Side-chain swaps in a minibinder against TYW1

A phenylalanine on an accessible β-strand marks the binding site on 4-demethylwyosine synthase TYW1 from Desulfurococcales, beside a helix that mixes hydrophobic and charged residues. All structures and binding outcomes below were predicted by computer, and none was measured.

Target sequence: MSLTGEPLLYPRLGELIREYHKRDITTFLVTHGVRPDILASLEEEPTQLYLSLEAWSKEKYLEFNRPIVPRAWELVMETIELFPSFKSPTVYRITIIRGFNDHEEAIKGFKKLIEKGNPTYVEVKAYMYMGYSKSRLKPENMPSHEEIREIAKKIADETGYMYLSESIPSRVILLSSIDKPIRHGKGCPDGVKHPEKYVPVMTHEYEEARED

Starting binder, 94 residues: GGLFLTPYDLFDNPEKYGKGVVEVNLEDDLKDDKVFKDVKKELMDIADDLGKDNKDKVVPTAIVIEPDDDSDDLKLKVIPAVVESPDDFFGLKN

Backbone model:
């Protein structure tokens, strides 16, 4: 028996997305990145596609995420390689965990992943302790919002991404490769549904430096 | 100004905005045509009701793919939501 999903399974997710879009409902698809085959087979892209990240290298991914899927890190790298092919905006959700990925080596590793996948946005967010019995993490692993601002600034400096906005209650900073947000749908977001003509742009600072 | 929609608070706090969570086993449930038709109908009925009842509001849907606790199958969590104020989402403005 085949243990690897068949192509027929993945048209069903695209069909659901299409049905939402017919109803003018925006869709936000979040993945941990171990199924690039599902993403590659989508006939209808979500409104925005998110990749959740905690680790910045294979060794740290195996140490922290402890995947049971064979070759999981390599599958995540395939997903990252696929990200530039999406017409919809793409987002890395980088969850910062105090004591694990809140330091310079991790930031440089995230820079490499961002350069590889060229996401439209990067969400730099705090790990939030929920008291779950399966969690190996503790309340002291939750960064403050100020720690998130400092880490996000370092990622921005390394990548040329710009601060776009933040949420203090959610402890998140949104970084952007474009200087104007993409608005979705009519009414609430007033934007481009297919942003294929949006090219990630550097800030004026980075553009001036590159020209020199 | 532009208006930016990002529902990251929805991902972490679905009970604040969501109208329930529909969980589906991506491999098993979506392979069966009868199960898929039933899941699709349930989801679209929810979407139609939310749209009808909340015409002046933002009605996003988050779709989260994550591992099942019991196997290496993937679980699909569909979180239909209603946002009462665009300011509840980071970066939204009217």
């Amino acid at each position: 028996m085949s243990l690897t999903g068949e192509p027929l399974l993945y048209p069903r997710l695209g069909e659901l997305i299409r049905e939402y879009h017919k109803r003018d409902i925006t869709t936000f698809l979040v993945t941990h990145g171990v199924r690039p085959d599902i993403l590659a087979s989508l006939e209808e892209e979500p409104t925005q596609l998110y990749l959740s990240l905690e680790a910045w290298s294979k060794e740290k991914y195996l140490e922290f995420n402890r995947p049971i899927v064979p070759r999981a890190w390599e599958l995540v790298m395939e997903t990252i390689e696929l990200f530039p092919s999406f017409k919809s905006p793409t987002v890395y959700r980088i969850t910062i965990i105090r004591g694990f990925n809140d330091h310079e080596e991790a930031i440089k590793g995230f820079k490499k992943l961002i350069e590889k996948g060229n996401p439209t946005y990067v969400e730099v967010k705090a790990y939030m302790y929920m008291g779950y019995s399966k969690s190996r993490l503790k309340p002291e692993n939750m960064p403050s919002h100020e720690e998130i601002r400092e880490i996000a600034k370092k990622i921005a400096d390394e990548t040329g991404y710009m601060y776009l906005s933040e949420s203090i209650p959610s402890r998140v900073i949104l970084l952007s490769s474009i200087d104007k947000p993409i608005r979705h749908g009519k009414g609430c977001p007033d934007g481009v549904k297919h942003p294929e003509k949006y090219v990630p742009v550097m800030t004026h600072e980075y553009e001036e430096a590159r020209e020199d | 100004g532009g208006l930016f929609l990002t529902p990251y608070d929805l991902f972490d706090n679905p009970e604040k905005y969501g109208k329930g969570v529909v969980e589906v086993n991506l491999e098993d449930d979506l392979k069966d045509d009868k199960v898929f038709k039933d899941v699709k109908k349930e989801l679209m009925d929810i979407a139609d009701d939310l749209g009808k009842d909340n015409k002046d509001k933002v009605v996003p849907t988050a779709i989260v793919i994550e591992p099942d606790d019991d196997s290496d199958d993937l679980k699909l969590k569909v979180i239909p939501a209603v946002v009462e104020s665009p300011d509840d989402f980071f970066g939204l403005k009217n």

Every swap was made in the binder, and each step was compared with the running best.

Step 1. Isoleucine went in place of Phe36, which lay in helix 3 against target Arg12, Glu15 and Leu16. The variant ranked lower. Isoleucine reached only Arg12, which lost its polar bonds to binder Leu30 and Asp33, so the broader ring probably covered this surface better.

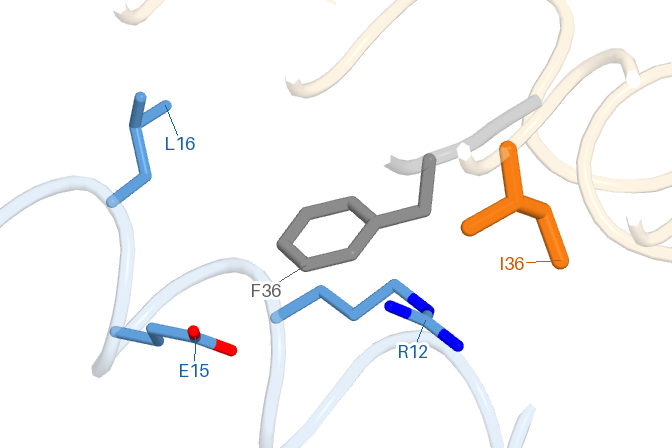
Isoleucine (orange) in place of Phe36 (gray), with target Arg12, Glu15 and Leu16 (blue). Each close-up shows one of several predicted models, with close polar atoms joined by dashes; the text follows the consensus of the predictions, so the two can differ.

Step 2. Helix 2 took phenylalanine in place of Asp29, which had no stable target partner. This came out far ahead in the prediction and became the running best. The ring met target Arg12, Leu13 and Leu16, likely burying a hydrophobic patch that a carboxylate could not use.

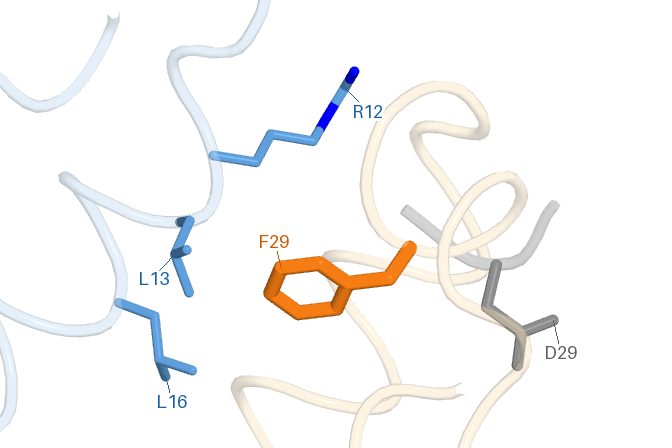
Phenylalanine in place of Asp29, with target Arg12, Leu13 and Leu16.

Step 3. The swaps were asparagine in place of Phe4, isoleucine in place of Phe11, tyrosine in place of Glu27 and glutamate in place of Ile63. Phe4 had been free, Phe11 touched target Val30 and Arg93, Glu27 paired with target Arg35, and Ile63 in strand 2 lay against target Thr27 and Leu29. The design ranked far lower. The binder shifted, the Arg35 salt bridge disappeared, and Glu63 met target His32 without the former backbone bonds to target Phe28 and Val30. Charge in a hydrophobic strand position was a plausible cause, though not isolated.

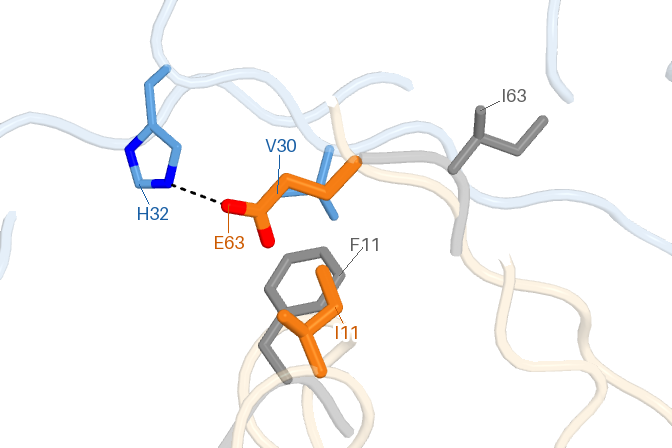
Glutamate in place of Ile63 and isoleucine in place of Phe11, with target Val30 and His32, the old binder overlaid on the new pose.

Step 4. Glutamate went in place of Leu30 and glycine in place of Leu43. The first of these helical leucines had touched target Tyr10 and Ile38, the second target Leu16. The pair was predicted to be severely damaging, and the binder could not be placed reliably. Both swaps removed hydrophobic bulk, and glycine may also have loosened helix 3.

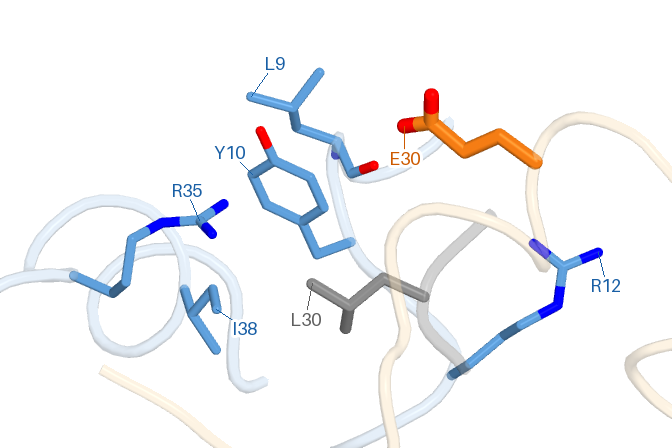
Glutamate in place of Leu30, overlaid on the earlier pose, with target Tyr10, Arg12 and Ile38.

Step 5. Strand 2 received serine in place of Pro67, which only grazed target His32. The swap was expected to hurt greatly. Serine held no contact, the binder moved, and its Phe11, Phe29 and Leu30 lost packing. Local contacts did not explain so large an effect; proline's rigidity may have supported the fold.

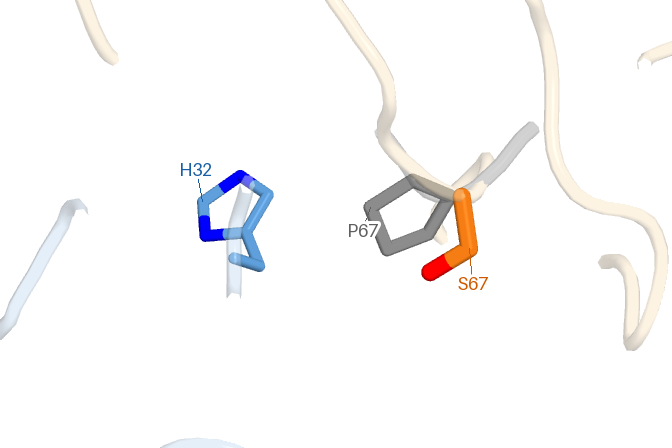
Serine in place of Pro67, with target His32.

Step 6. Glycine was tried in place of Ile65, a strand 2 residue resting on target Leu29. It came out behind in the prediction. The backbone bond to target Val30 survived but the packing did not, suggesting that the paired strands benefited from side-chain burial too.

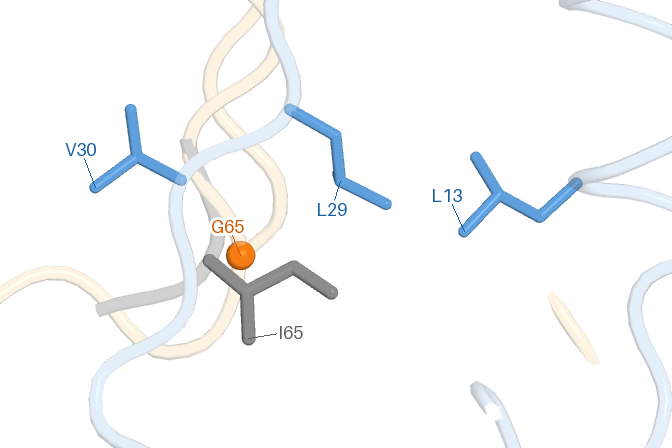
Glycine in place of Ile65, with target Leu13, Leu29 and Val30.

Step 7. Two loop residues without lasting contacts changed: alanine in place of Leu5 and tryptophan in place of Asp87. The rank hardly moved, and neither was kept. Ala5 made backbone bonds to target Gln48 and Tyr50, and Trp87 met target Val201, gains perhaps offset by binder Lys40 losing its salt bridge to target Glu15.

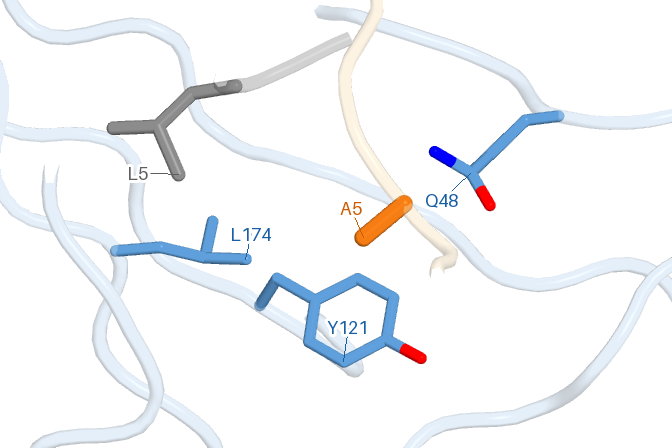
Alanine in place of Leu5, with target Gln48, Tyr121 and Leu174, the old binder overlaid on the new pose.

Step 8. Lysine went in place of Gly51, unengaged in helix 3, and glutamine in place of Glu66, which brushed target His32. The variant ranked higher and became the running best. Lys51 lay against target Ile25 and binder Ile63 reached target Tyr20, while Gln66 remained marginal. The added packing may account for the gain, although neither swap was tested alone.

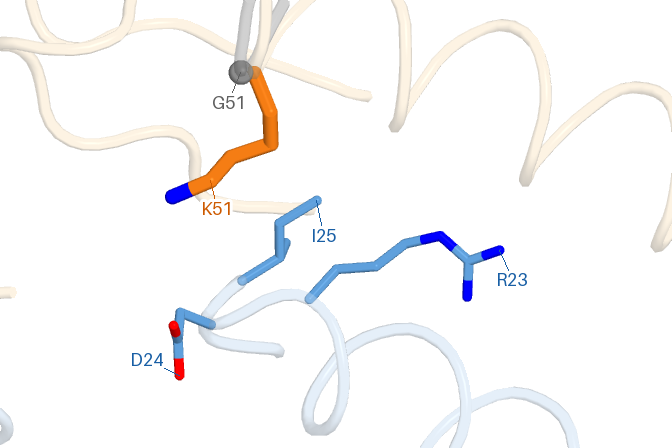
Lysine in place of Gly51, with target Arg23, Asp24 and Ile25.

Step 9. This step put histidine in place of Asp12, isoleucine in place of Phe36, alanine in place of Leu43 and glutamine in place of Lys51. Asp12 had formed salt bridges with target Arg93 and Lys125; the others, all in helix 3, covered target Arg12, Glu15, Leu16 and Ile25. The set was predicted to be damaging. In a shifted pose, His12 lost both bridges and Ile36 and Ala43 covered less, while Gln51 still reached target Ile25. Thinner helix packing probably contributed, as in step 1.

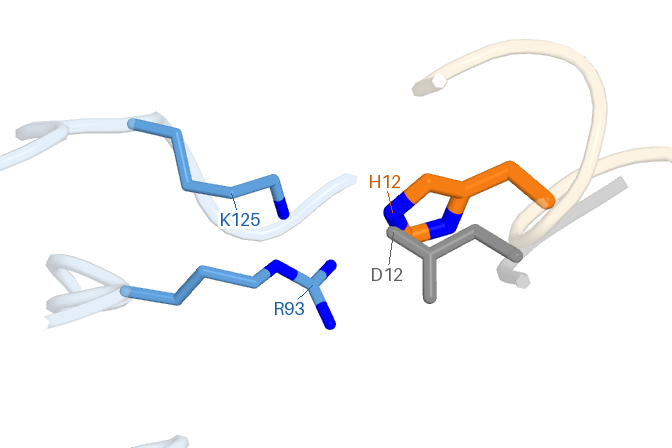
Histidine in place of Asp12, with target Arg93 and Lys125.

Step 10. The binder took isoleucine in place of Leu5, valine in place of Thr61, leucine in place of Ile63 and aspartate in place of Gly91. Leu5 had touched target Phe28, Thr61 and Ile63 shared target Tyr20, and Gly91 skimmed target Ser165. The swaps were predicted to be tolerated but were not kept. Val61 added target Ile25, Leu63 reached target Ile17, and Asp91 paired with target Arg183. Strand pairing persisted, presumably because both new strand residues were nonpolar.

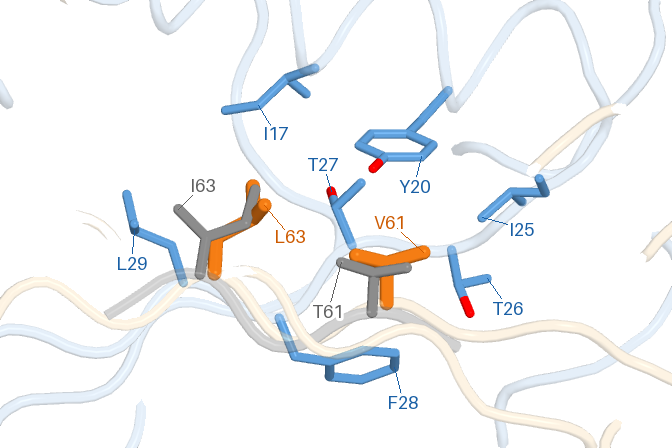
Leucine in place of Ile63 and valine in place of Thr61, with target Ile17, Tyr20 and Ile25 through Leu29.

Step 11. Glutamate returned in place of Gln66, lightly touching target His32, with aspartate in place of Lys93, a free loop residue. The prediction was about level, and the running best stood. Contacts were unchanged, which pointed to Lys51 as the likelier contributor in step 8.

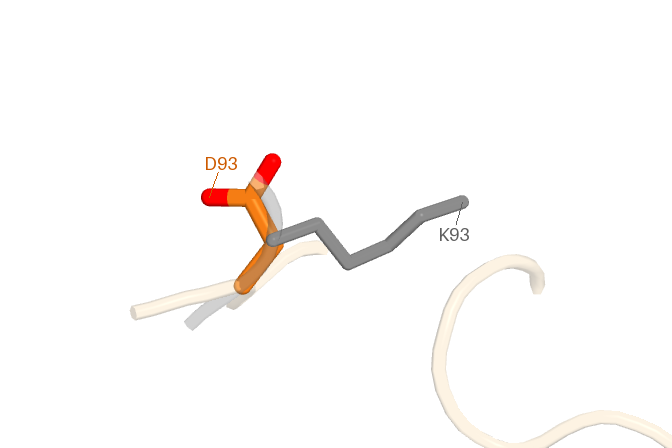
Aspartate in place of Lys93, with no target residue near enough to draw.

Step 12. Tyrosine went in place of Lys31, tryptophan in place of Phe36, glutamine in place of Ala47 and valine in place of Asp87. Lys31 had grazed target Tyr10 and Arg12, Phe36 covered target Arg12 and Glu15, Ala47 sat against target Tyr20, and Asp87 was free. The variant fell far behind in the prediction, with no trustworthy placement. Crowding at binder positions 36 or 47 was one possible, untested reason.

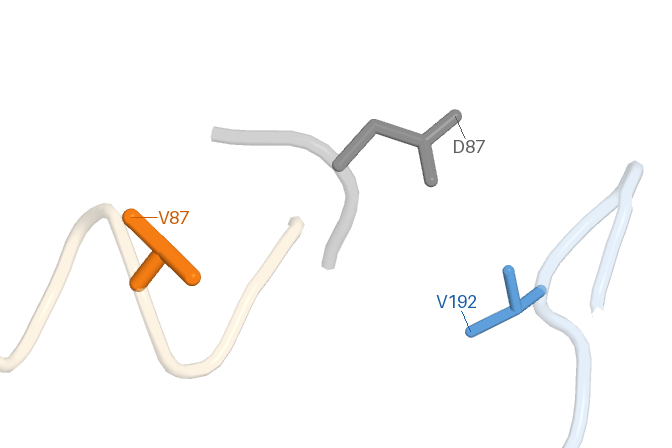
Valine in place of Asp87, overlaid on the earlier pose, with target Val192.

Step 13. The swaps were tryptophan in place of Leu26, valine in place of Thr61, methionine in place of Ile63 and isoleucine in place of Leu74. Leu26 had touched target Ile38, Thr61 and Ile63 lined the target strand, and Leu74 met target Val34 and Arg35. The design ranked about equal and was set aside. As the binder shifted, Trp26 kept its partner, Met63 added target Leu16 and Ile17, and Ile74 disengaged. Gains and losses may have cancelled.

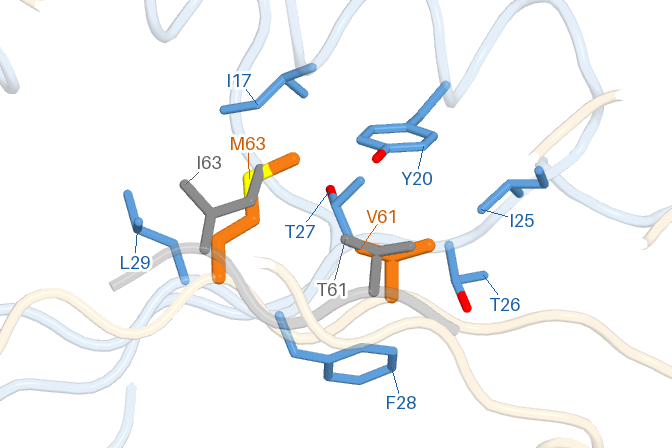
Methionine in place of Ile63 and valine in place of Thr61, with target Ile17, Tyr20 and Ile25 through Leu29.

Step 14. The loops received leucine in place of Asn13, which brushed target Met130, and glutamine in place of the unengaged Phe90. This was expected neither to help nor to hurt, and was not retained. Leu13 settled against target Met130, apparently too peripheral a contact to matter, and Gln90 stayed free.

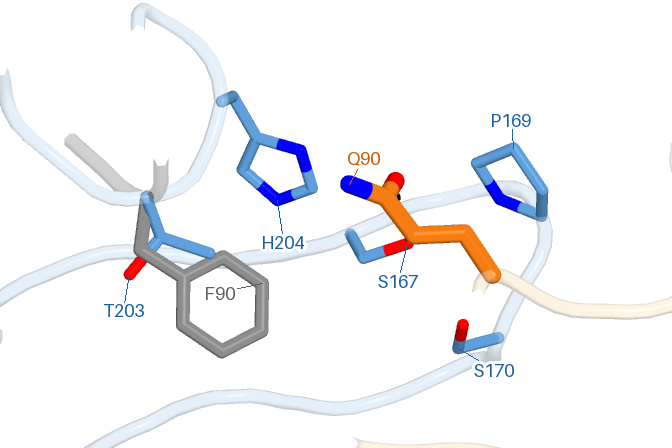
Glutamine in place of Phe90, with target Ser167, Pro169 and Ser170, the old binder overlaid on the new pose.

Step 15. Glycine went in place of Leu3, a loop residue on target Pro181, and valine in place of Thr61, beside target Tyr20. The rank was essentially unchanged, and the running best stood. The pose moved and Gly3 lost contact, while Val61 added target Ile25 and kept its backbone bonds, probably because valine resembles threonine in shape.

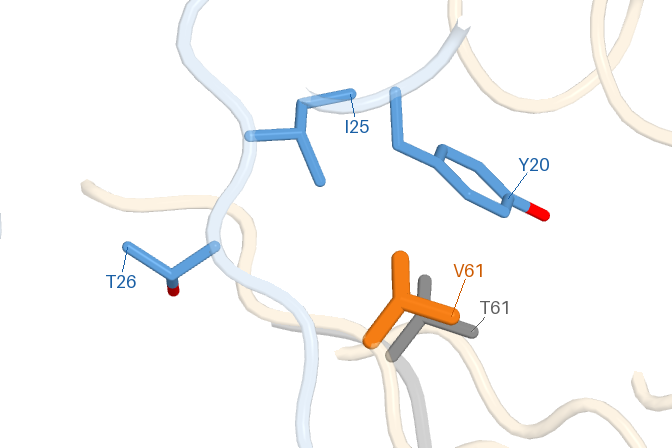
Valine in place of Thr61, with target Tyr20, Ile25 and Thr26.

Step 16. This step put glycine in place of Leu3, isoleucine in place of Phe11, histidine in place of Val58 and glutamate in place of Gln66. Leu3 had touched target Pro181, Phe11 in helix 1 lay on target Arg93, Val58 was free, and Gln66 grazed target His32. The combination was predicted to be advantageous and became the running best. In a shifted pose, Ile11 met target Val30 and binder Tyr8 met target Val30 and Tyr50, while binder Asp12 lost its salt bridges. Repacking of helix 1 may have outweighed that loss, but no single swap could be credited. Ile11 had also appeared in step 3, suggesting that its companions mattered there.

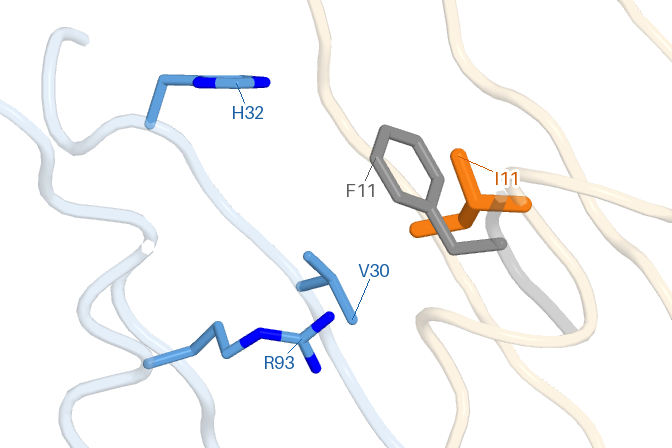
Isoleucine in place of Phe11, with target Val30, His32 and Arg93.

Step 17. Phenylalanine went in place of Asn94, the unengaged C-terminal residue. It ranked about the same and was not kept. The ring found target Pro181, but packing from a presumably mobile chain end seemed to add little.

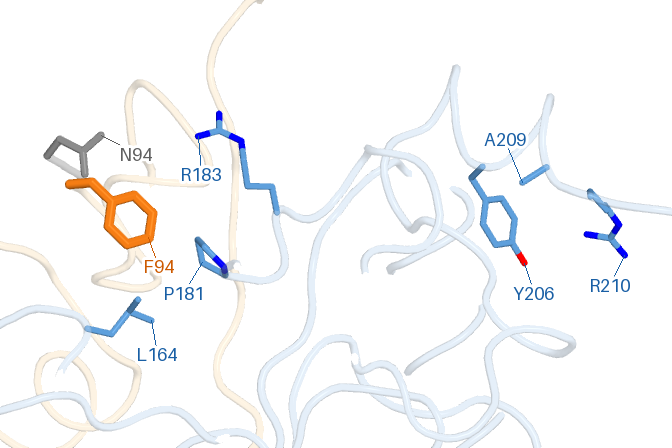
Phenylalanine in place of Asn94, with target Leu164, Pro181 and Arg183.

The overall best came from step 16 and ranked far above the start. It carried Gly3, Ile11, Phe29, Lys51 and His58, with position 66 restored to glutamate.

Final binder: GGGFLTPYDLIDNPEKYGKGVVEVNLEDFLKDDKVFKDVKKELMDIADDLKKDNKDKHVPTAIVIEPDDDSDDLKLKVIPAVVESPDDFFGLKN

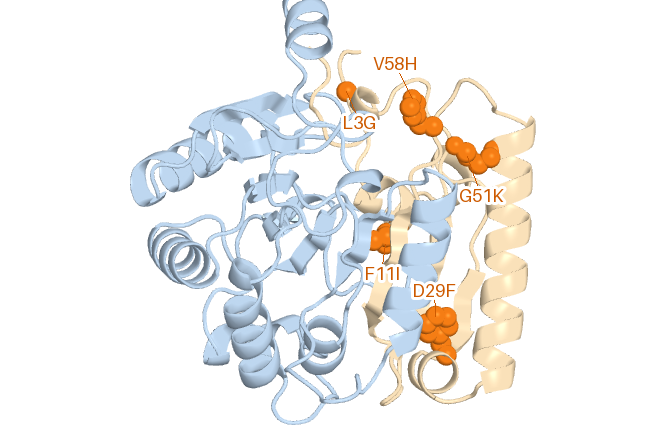
The whole final complex, with the target pale blue, the binder pale orange and side chains differing from the start as orange spheres.

The predictions favored a binder whose strand 2 paired with the backbone of target Thr26, Phe28 and Val30, using threonine or valine at 61, isoleucine or a similar nonpolar residue at 63, and isoleucine at 65. Around the target helix, they favored phenylalanine at binder positions 29 and 36. Combined swaps gave less direct support for leucine at 30 and 43, a small residue at 47, lysine at 51, and hydrophobic packing of binder helix 1 on target Val30. They disfavored removing binder Pro67 or trimming the core hydrophobic side chains and, less certainly, placing acids at 30 or 63 or extra bulk at 36 or 47. Added contacts from outlying loops generally brought little predicted benefit.